# Exploring a minibinder for a Parabacteroides esterase domain protein

The target is an SGNH hydrolase-type esterase domain-containing protein from Parabacteroides.

Target sequence: MCLIGHSQIDNWDIQEIAGYNVQNCGIRGISSFEYEEYILAENILQCNAEVYLVMHGTNDIVTDHSDKEIIESISHTFDYIEMRQPRAKIYFLSCAHVNGHLDKNNKRITELNEKLFDSFRSRVVFINVCDLDDEFRDLRSEYTKDGLHFSDKGYVKLKDIVEKVITIKE

Starting minibinder: GEKLQLIADVNAKKESDGIYTYLFSVHSKDPDPPGKPNIKLSFIAHSKKELTREELEQVIREEVKSVYPEEEFEIVELNQ

In silico complex, binder last:
């Protein structure tokens, strides 16, 4: 299983998900536009995985790009995977909500997630991570260190969310 | 105790419109350090100027510190 995304992926210290050995290809601070430009275009990503888990959007919303451009950019990551691994199964994680961040807000994240779901649900397996939220639709304080990055408990919950959706390797 | 020894790599460096973009990776020199985490990070950074070696190490140190605030470490190798 290859994990693609930003800091919430890169920080995920896990060896196995749903019976797949994990190859973590996350990059802290990266947008989907930068991942395409600096990783995919340069053929740095050596992935021969059967399963891909993609998480992008959180760093995209702080750019000047529109939601249409963000969707298109993330779709290029799916194109790249499909071109190289046409039988690979692709899962997409929704953007997690935050708690107490000034430059990222949950209204904006929710609006993007709705558009990501509508655009991607017919192409990839969409995984909604809203079970990380409290009753106010903020990221649960127990699941975060700083309002953005996940705690150890947050990653245990994220693993549970993902494993309920991903087809277990035989 | 002794500082955790880290190896850093500059995986990419590009300039566009006066912005320098760097890709880094950092890993523990010893993959099984007694009582210490096995550090493995990758990250992107932007600068309005080209960074010196000392500035590159400072950027890397700050990022590692943000993930591992309780660890004492040193960068023993920076590959460009």
């Amino acid at each position: 299983m290859c994990l693609i995304g930003h800091s919430q992926i890169d920080n995920w210290d896990i060896q196995e998900i749903a019976g797949y050995n994990v190859q973590n290809c996350g990059i802290r601070g990266i947008s989907s536009f930068e991942y395409e430009e600096y990783i995919l275009a340069e053929n740095i990503l050596q992935c021969n995985a059967e399963v891909y888990l993609v998480m992008h959007g959180t760093n995209d919303i702080v750019t000047d790009h529109s939601d249409k451009e963000i969707i298109e950019s993330i779709s290029h990551t799916f194109d790249y995977i499909e071109m190289r691994q046409p039988r690979a199964k692709i899962y997409f994680l929704s953007c997690a909500h935050v708690n107490g961040h000034l430059d990222k807000n949950n209204k904006r994240i929710t609006e993007l997630n709705e558009k990501l779901f509508d655009s991607f649900r017919s192409r990839v397996v969409f995984i909604n991570v809203c079970d990380l939220d409290d009753e106010f639709r903020d990221l649960r304080s127990e699941y975060t260190k700083d309002g953005l990055h996940f705690s150890d408990k947050g990653y245990v919950k994220l693993k549970d969310i993902v494993e309920k959706v991903i087809t277990i390797k035989e | 105790g002794e500082k955790l020894q880290l190896i850093a790599d500059v995986n990419a460096k590009k300039e566009s419109d006066g912005i320098y973009t760097y890709l880094f990776s950092v890993h523990s020199k010893d993959p099984d350090p007694p009582g210490k985490p096995n550090i493995k990070l990758s990250f992107i950074a932007h600068s309005k100027k080209e960074l010196t070696r000392e500035e590159l190490e400072q950027v890397i140190r700050e990022e590692v510190k943000s993930v591992y605030p309780e660890e004492e470490f040193e960068i023993v190798e920076l590959n460009q």

The structures and binding effects described here may be plausible, but all are computed and none is measured.

## Trial 1: S to K at position 16, T to I at position 21

What do these changes in the binder's first two strands do?

Result: The design is predicted to bind better and becomes the current lead. S16 has no stable contact, whereas K16 forms a salt bridge with target E37. I21 gives up threonine's hydrogen bond to target Y38 but still rests against it. The charge pair and the greasier contact may each help.

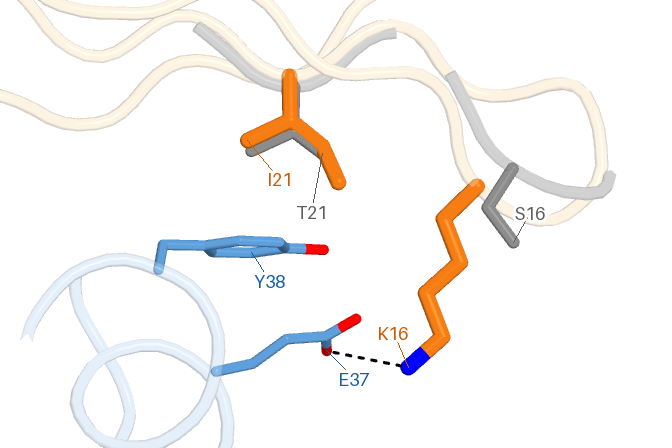
Changes at binder positions 16 and 21 near target E37 and Y38, with old side chains gray, new ones orange and target residues blue. The close-ups each come from a single predicted structure, whose polar contacts are dashed; a bond that most other predictions lack is treated as absent in the text.

## Trial 2: K to G at position 14, I to V at position 44

What happens with smaller residues in strands 1 and 3?

Result: Predicted binding is far worse, so the current lead stands. G14 loses lysine's salt bridge to target E42 and only grazes Y38. V44 keeps the backbone hydrogen bond to target R28 but no longer reaches E34 or Y38. Both changes uncover the tyrosine, a likely cost.

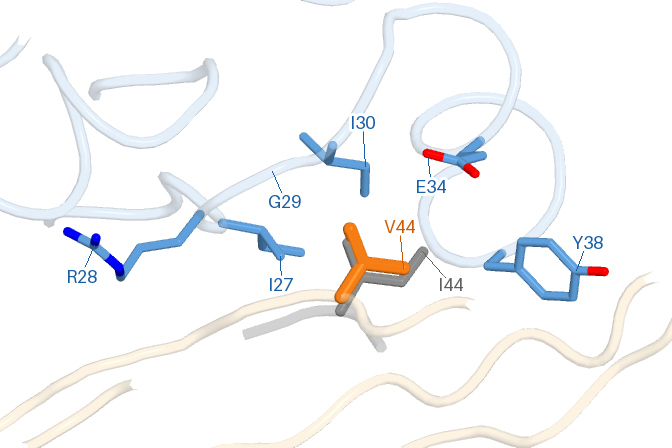
I to V at position 44, beside target R28, E34 and Y38.

## Trial 3: L to K at position 23, L to F at position 41

How do lysine in strand 2 and phenylalanine in strand 3 fare?

Result: The variant is predicted to bind far worse and is dropped. It cannot be placed reliably on the target, so its contacts are unknown. L23 lies by target I27, Y38 and I39, a hydrophobic patch that probably suits a charge poorly, though F41 may also contribute.

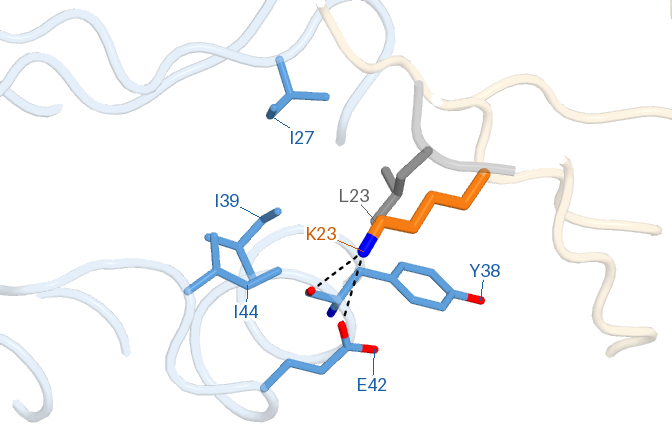
L to K at position 23, near target I27, Y38 and I39.

## Trial 4: K to R at position 16, L to Y at position 41

What follows from enlarging these two strand residues?

Result: This design is predicted to bind far worse than the current lead, and no dependable complex emerges. Arginine could in principle preserve the salt bridge to target E37, which casts some suspicion on the bulky Y41.

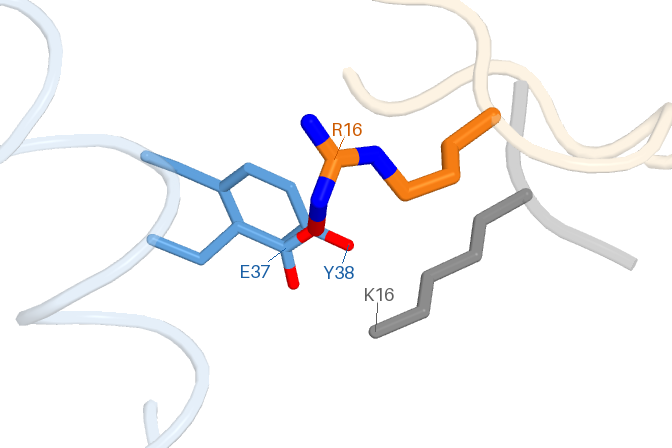
K to R at position 16, near target E37 and Y38.

## Trial 5: S to Q at position 42, V to Y at position 67

What about larger side chains in strand 3 and the helix?

Result: The prediction is for far worse binding, and neither change is kept. In the current lead, S42 hydrogen-bonds through its backbone to target D10 and R28, while V67 leans on R28. Crowding is conceivable, but the variant's placement is too uncertain to tell.

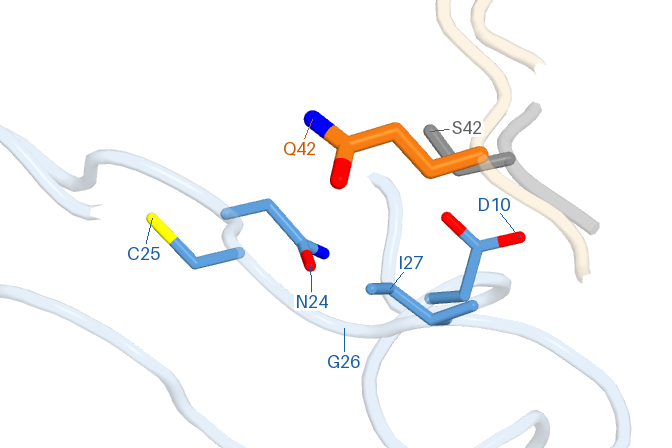
S to Q at position 42, near target D10, G26 and I27.

## Trial 6: L to V at position 23, F to Y at position 43

What do these conservative strand changes bring?

Result: Predicted binding is about the same, leaving the current lead in place. V23 sits against target I27 and I39, which leucine only brushes, and Y43 meets target R28 as phenylalanine does. The chemistry changes little at either site.

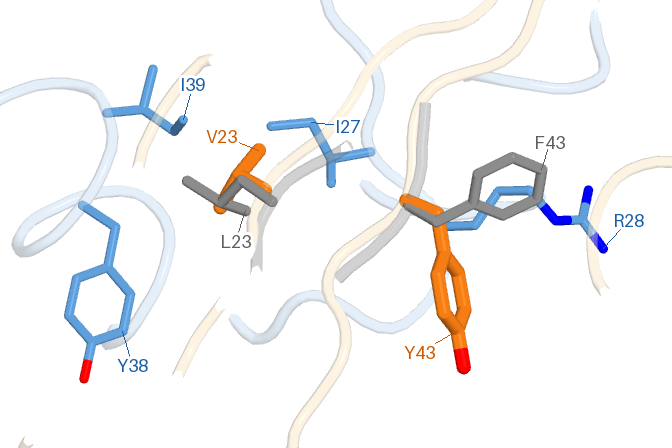
Changes at positions 23 and 43, beside target I27, R28 and I39.

## Trial 7: I to L at position 21, K to R at position 40

How does this pairing in strands 2 and 3 compare?

Result: It is predicted to bind about as well and is not adopted. K40 hardly reaches target D10, whereas R40 forms a salt bridge with it, hydrogen-bonds to its backbone and touches N24. L21 still meets target Y38, but binder I44 loses contact with E34 and Y38, perhaps cancelling any gain.

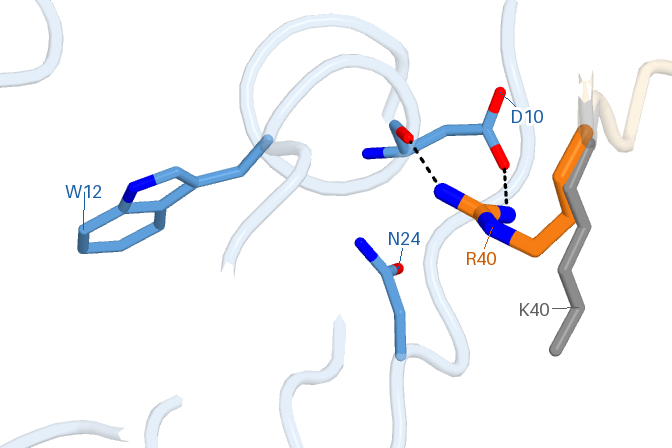
K to R at position 40, near target D10, W12 and N24.

## Trial 8: K to R at position 40, S to D at position 66

What if the arginine comes with an aspartate in the helix?

Result: Better binding is predicted, and both changes enter the current lead. R40 again engages target D10 and N24. D66 replaces serine's faint contact with a salt bridge to target R28. Matching opposite charges plausibly helps, though the two effects are not separated.

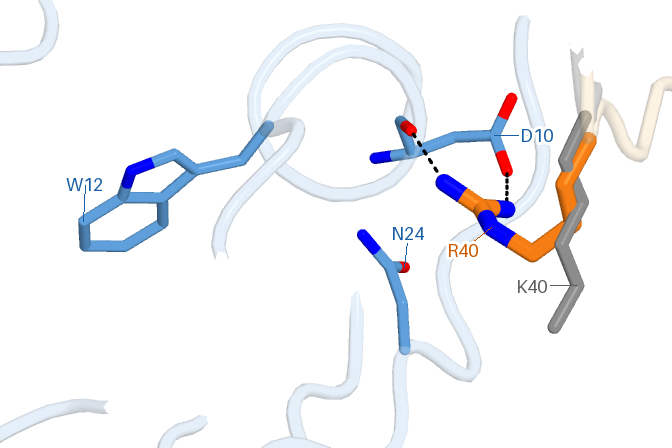
K to R at position 40, with target D10 and N24.

## Trial 9: I to E at position 21, V to Q at position 67

What happens when two hydrophobic residues turn polar?

Result: The design is predicted to bind far worse and is set aside. E21 hydrogen-bonds to target Y38 but brings negative charge close to E34 and E37. Q67 trades packing on target R28 for hydrogen bonds to R28 and N11, and binder K14 switches from target E42 to E37. Repulsion may outweigh the new bonds.

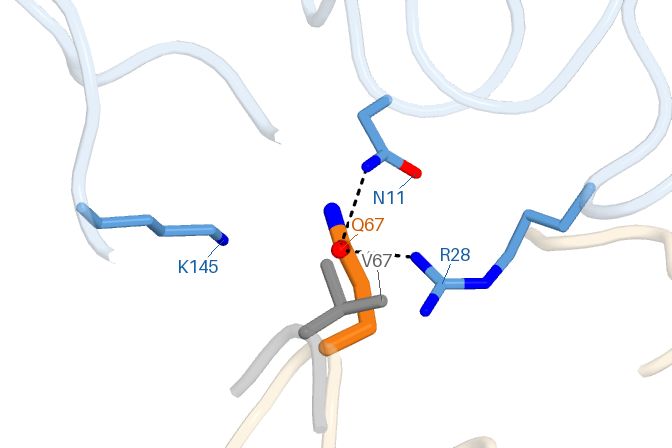
V to Q at position 67, near target N11 and R28.

## Trial 10: I to L at position 21, L to M at position 41

What comes of exchanging hydrophobic residues in strands 2 and 3?

Result: Predicted binding is worse, so the current lead holds. L21 touches target E34 as well as Y38, and M41 settles against R28. Meanwhile binder I44 loses E34 and Y38, as in trial 7, and V67 loses R28. The newcomers may displace useful contacts.

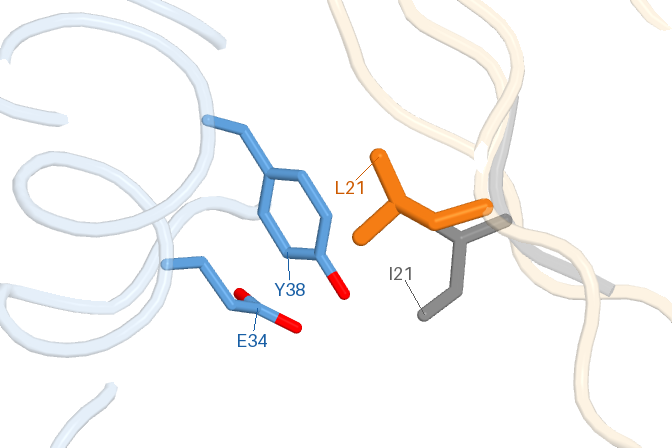
I to L at position 21, beside target E34 and Y38.

## Trial 11: L to P at position 23, I to F at position 44

How do proline in strand 2 and phenylalanine in strand 3 fare?

Result: The variant is predicted to bind far worse, finds no trustworthy pose and is discarded. Proline lacks the backbone NH used in strand pairing, and phenylalanine may not fit where I44 nestles among target I27, G29, I30, E34 and Y38.

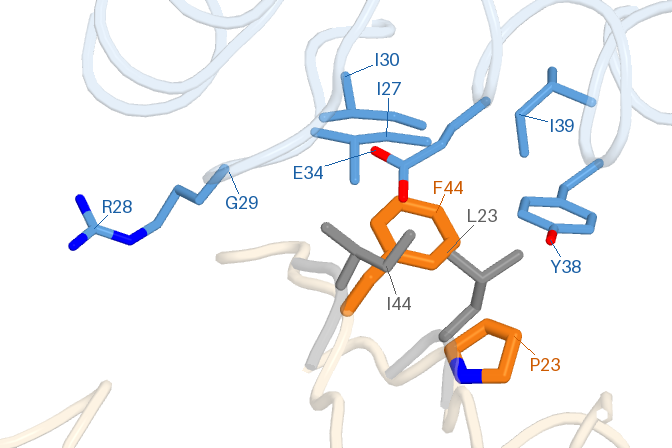
Changes at positions 23 and 44, overlaid on the earlier design's pose near target I27, I30 and Y38.

## Trial 12: L to V at position 23, S to D at position 42

What if valine in strand 2 accompanies aspartate in strand 3?

Result: Far worse binding is predicted, and the current lead stays. V23 touches target I39 in place of Y38. D42 retains serine's backbone bonds but puts negative charge beside target D10. Since V23 appears tolerated in trial 6, that repulsion is the likelier cause.

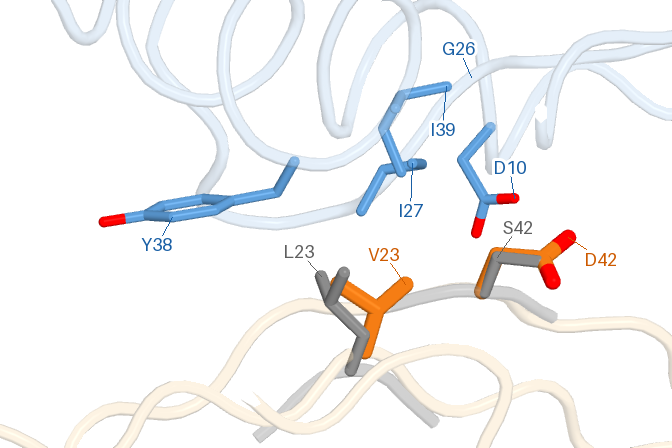
Changes at positions 23 and 42, near target D10, Y38 and I39.

## Trial 13: R to K at position 40, L to F at position 41

What do these neighboring changes in strand 3 do?

Result: The design is predicted to bind worse and is not kept. K40 loses arginine's hold on target D10 and N24. F41 presses on target R28, which leucine only skims, but the pair still falls short, and either change could be responsible.

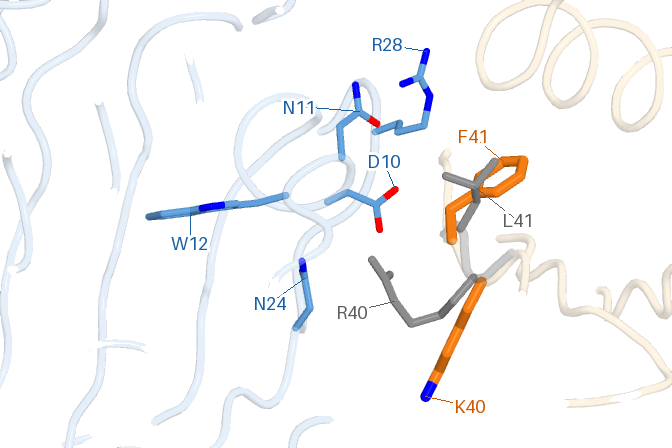
Changes at positions 40 and 41, near target D10, N24 and R28.

## Trial 14: F to A at position 43

What does removing a ring from strand 3 do?

Result: This variant is predicted to bind better and becomes the current lead. F43 lies against target R28, whereas A43 has only glancing contact with I27 and R28. The contacts do not explain the gain, although R28 may have more room to meet its other partners.

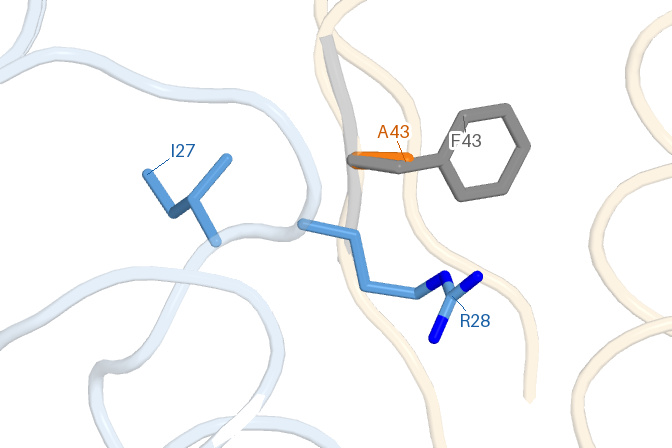
F to A at position 43, beside target I27 and R28.

## Trial 15: H to Y at position 46, E to D at position 63

How do tyrosine in strand 3 and a shorter acid in the helix compare?

Result: The pair is predicted to bind worse, so neither is carried forward. Y46 keeps histidine's hydrogen bond to target E34 and adds packing, while D63 keeps the salt bridge to target R28. These contacts leave the decline unexplained.

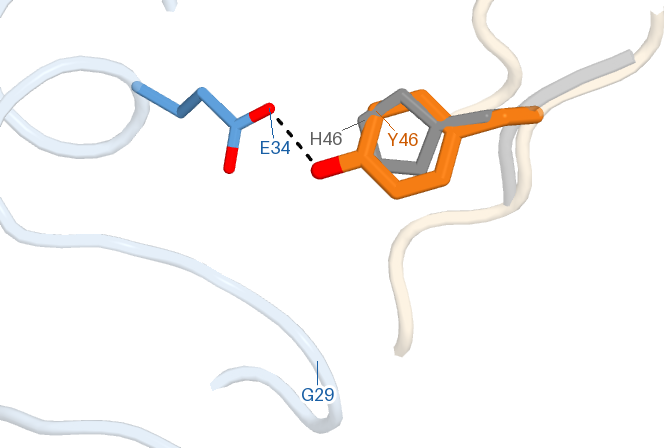
H to Y at position 46, near target G29 and E34.

## Trial 16: H to V at position 27, R to K at position 40

What if valine in strand 2 accompanies the return to lysine?

Result: Predicted binding is essentially unchanged, as is the current lead. Binder position 27 has no lasting target contact either way, and K40 again lets go of target D10 and N24. R40 may therefore matter less than its contacts suggest, pointing tentatively to D66 in trial 8 and F41 in trial 13.

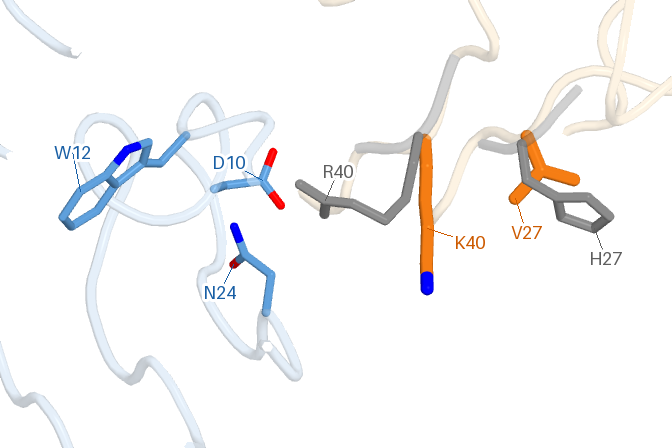
Changes at positions 27 and 40, with target D10, W12 and N24.

## Trial 17: S to N at position 42

What does a small amide do in strand 3?

Result: The variant is predicted to bind about equally well, and serine stays. N42 preserves the backbone bonds and the contact with target I27, adding a hydrogen bond to D10 without evident benefit. Its similarity in size to aspartate supports charge as the problem in trial 12.

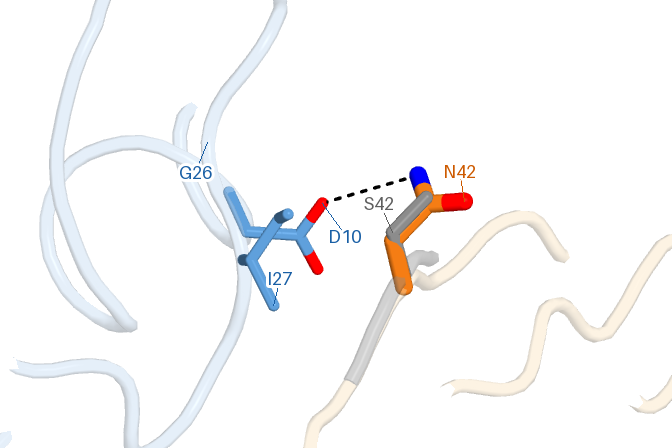
S to N at position 42, near target D10 and I27.

## Trial 18: L to I at position 41, S to A at position 42

How do these adjacent changes in strand 3 fare?

Result: Binding is predicted to be worse, and both are rejected. I41 remains marginal to the interface and A42 keeps the backbone bonds. However, binder R40 loses target N24 and its hydrogen bond to the D10 backbone, while V67 loses R28, suggesting a subtle shift in fit.

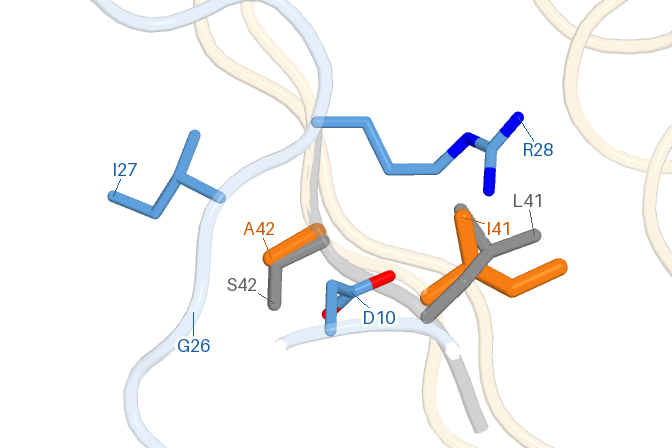
Changes at positions 41 and 42, near target D10, I27 and R28.

## What this target wants from a binder

The best design comes from trial 14 and carries K16, I21, R40, A43 and D66. It is predicted to bind far better than the starting design, with a confidently modelled interface.

Final sequence: GEKLQLIADVNAKKEKDGIYIYLFSVHSKDPDPPGKPNIRLSAIAHSKKELTREELEQVIREEVKDVYPEEEFEIVELNQ

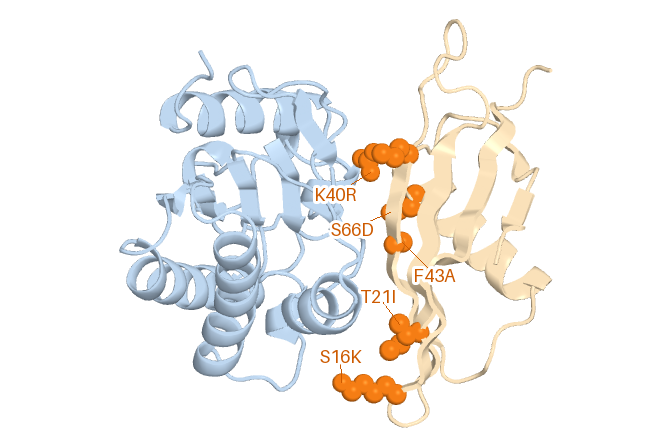
The final complex, target pale blue and binder pale orange, with side chains that differ from the start as orange spheres.

The predictions favor a binder strand whose backbone bonds to target D10 and R28 through positions 42 and 44, with small, neutral S or N at 42, A at 43 and I at 44. Binder I21, L23 and I44 supply hydrophobic cover around target Y38.

Around that core, they favor complementary charges: binder K14 and K16 facing target E42 and E37, and binder E63 and D66 facing target R28, with V67 alongside. Binder H46 hydrogen-bonds to target E34, while R40 pairs with target D10 but seems dispensable.

The predictions disfavor designs with acids at binder positions 21 or 42, K or P at 23, or replacements for L41, I44 or V67. All of these changes come in pairs, so their individual costs remain uncertain.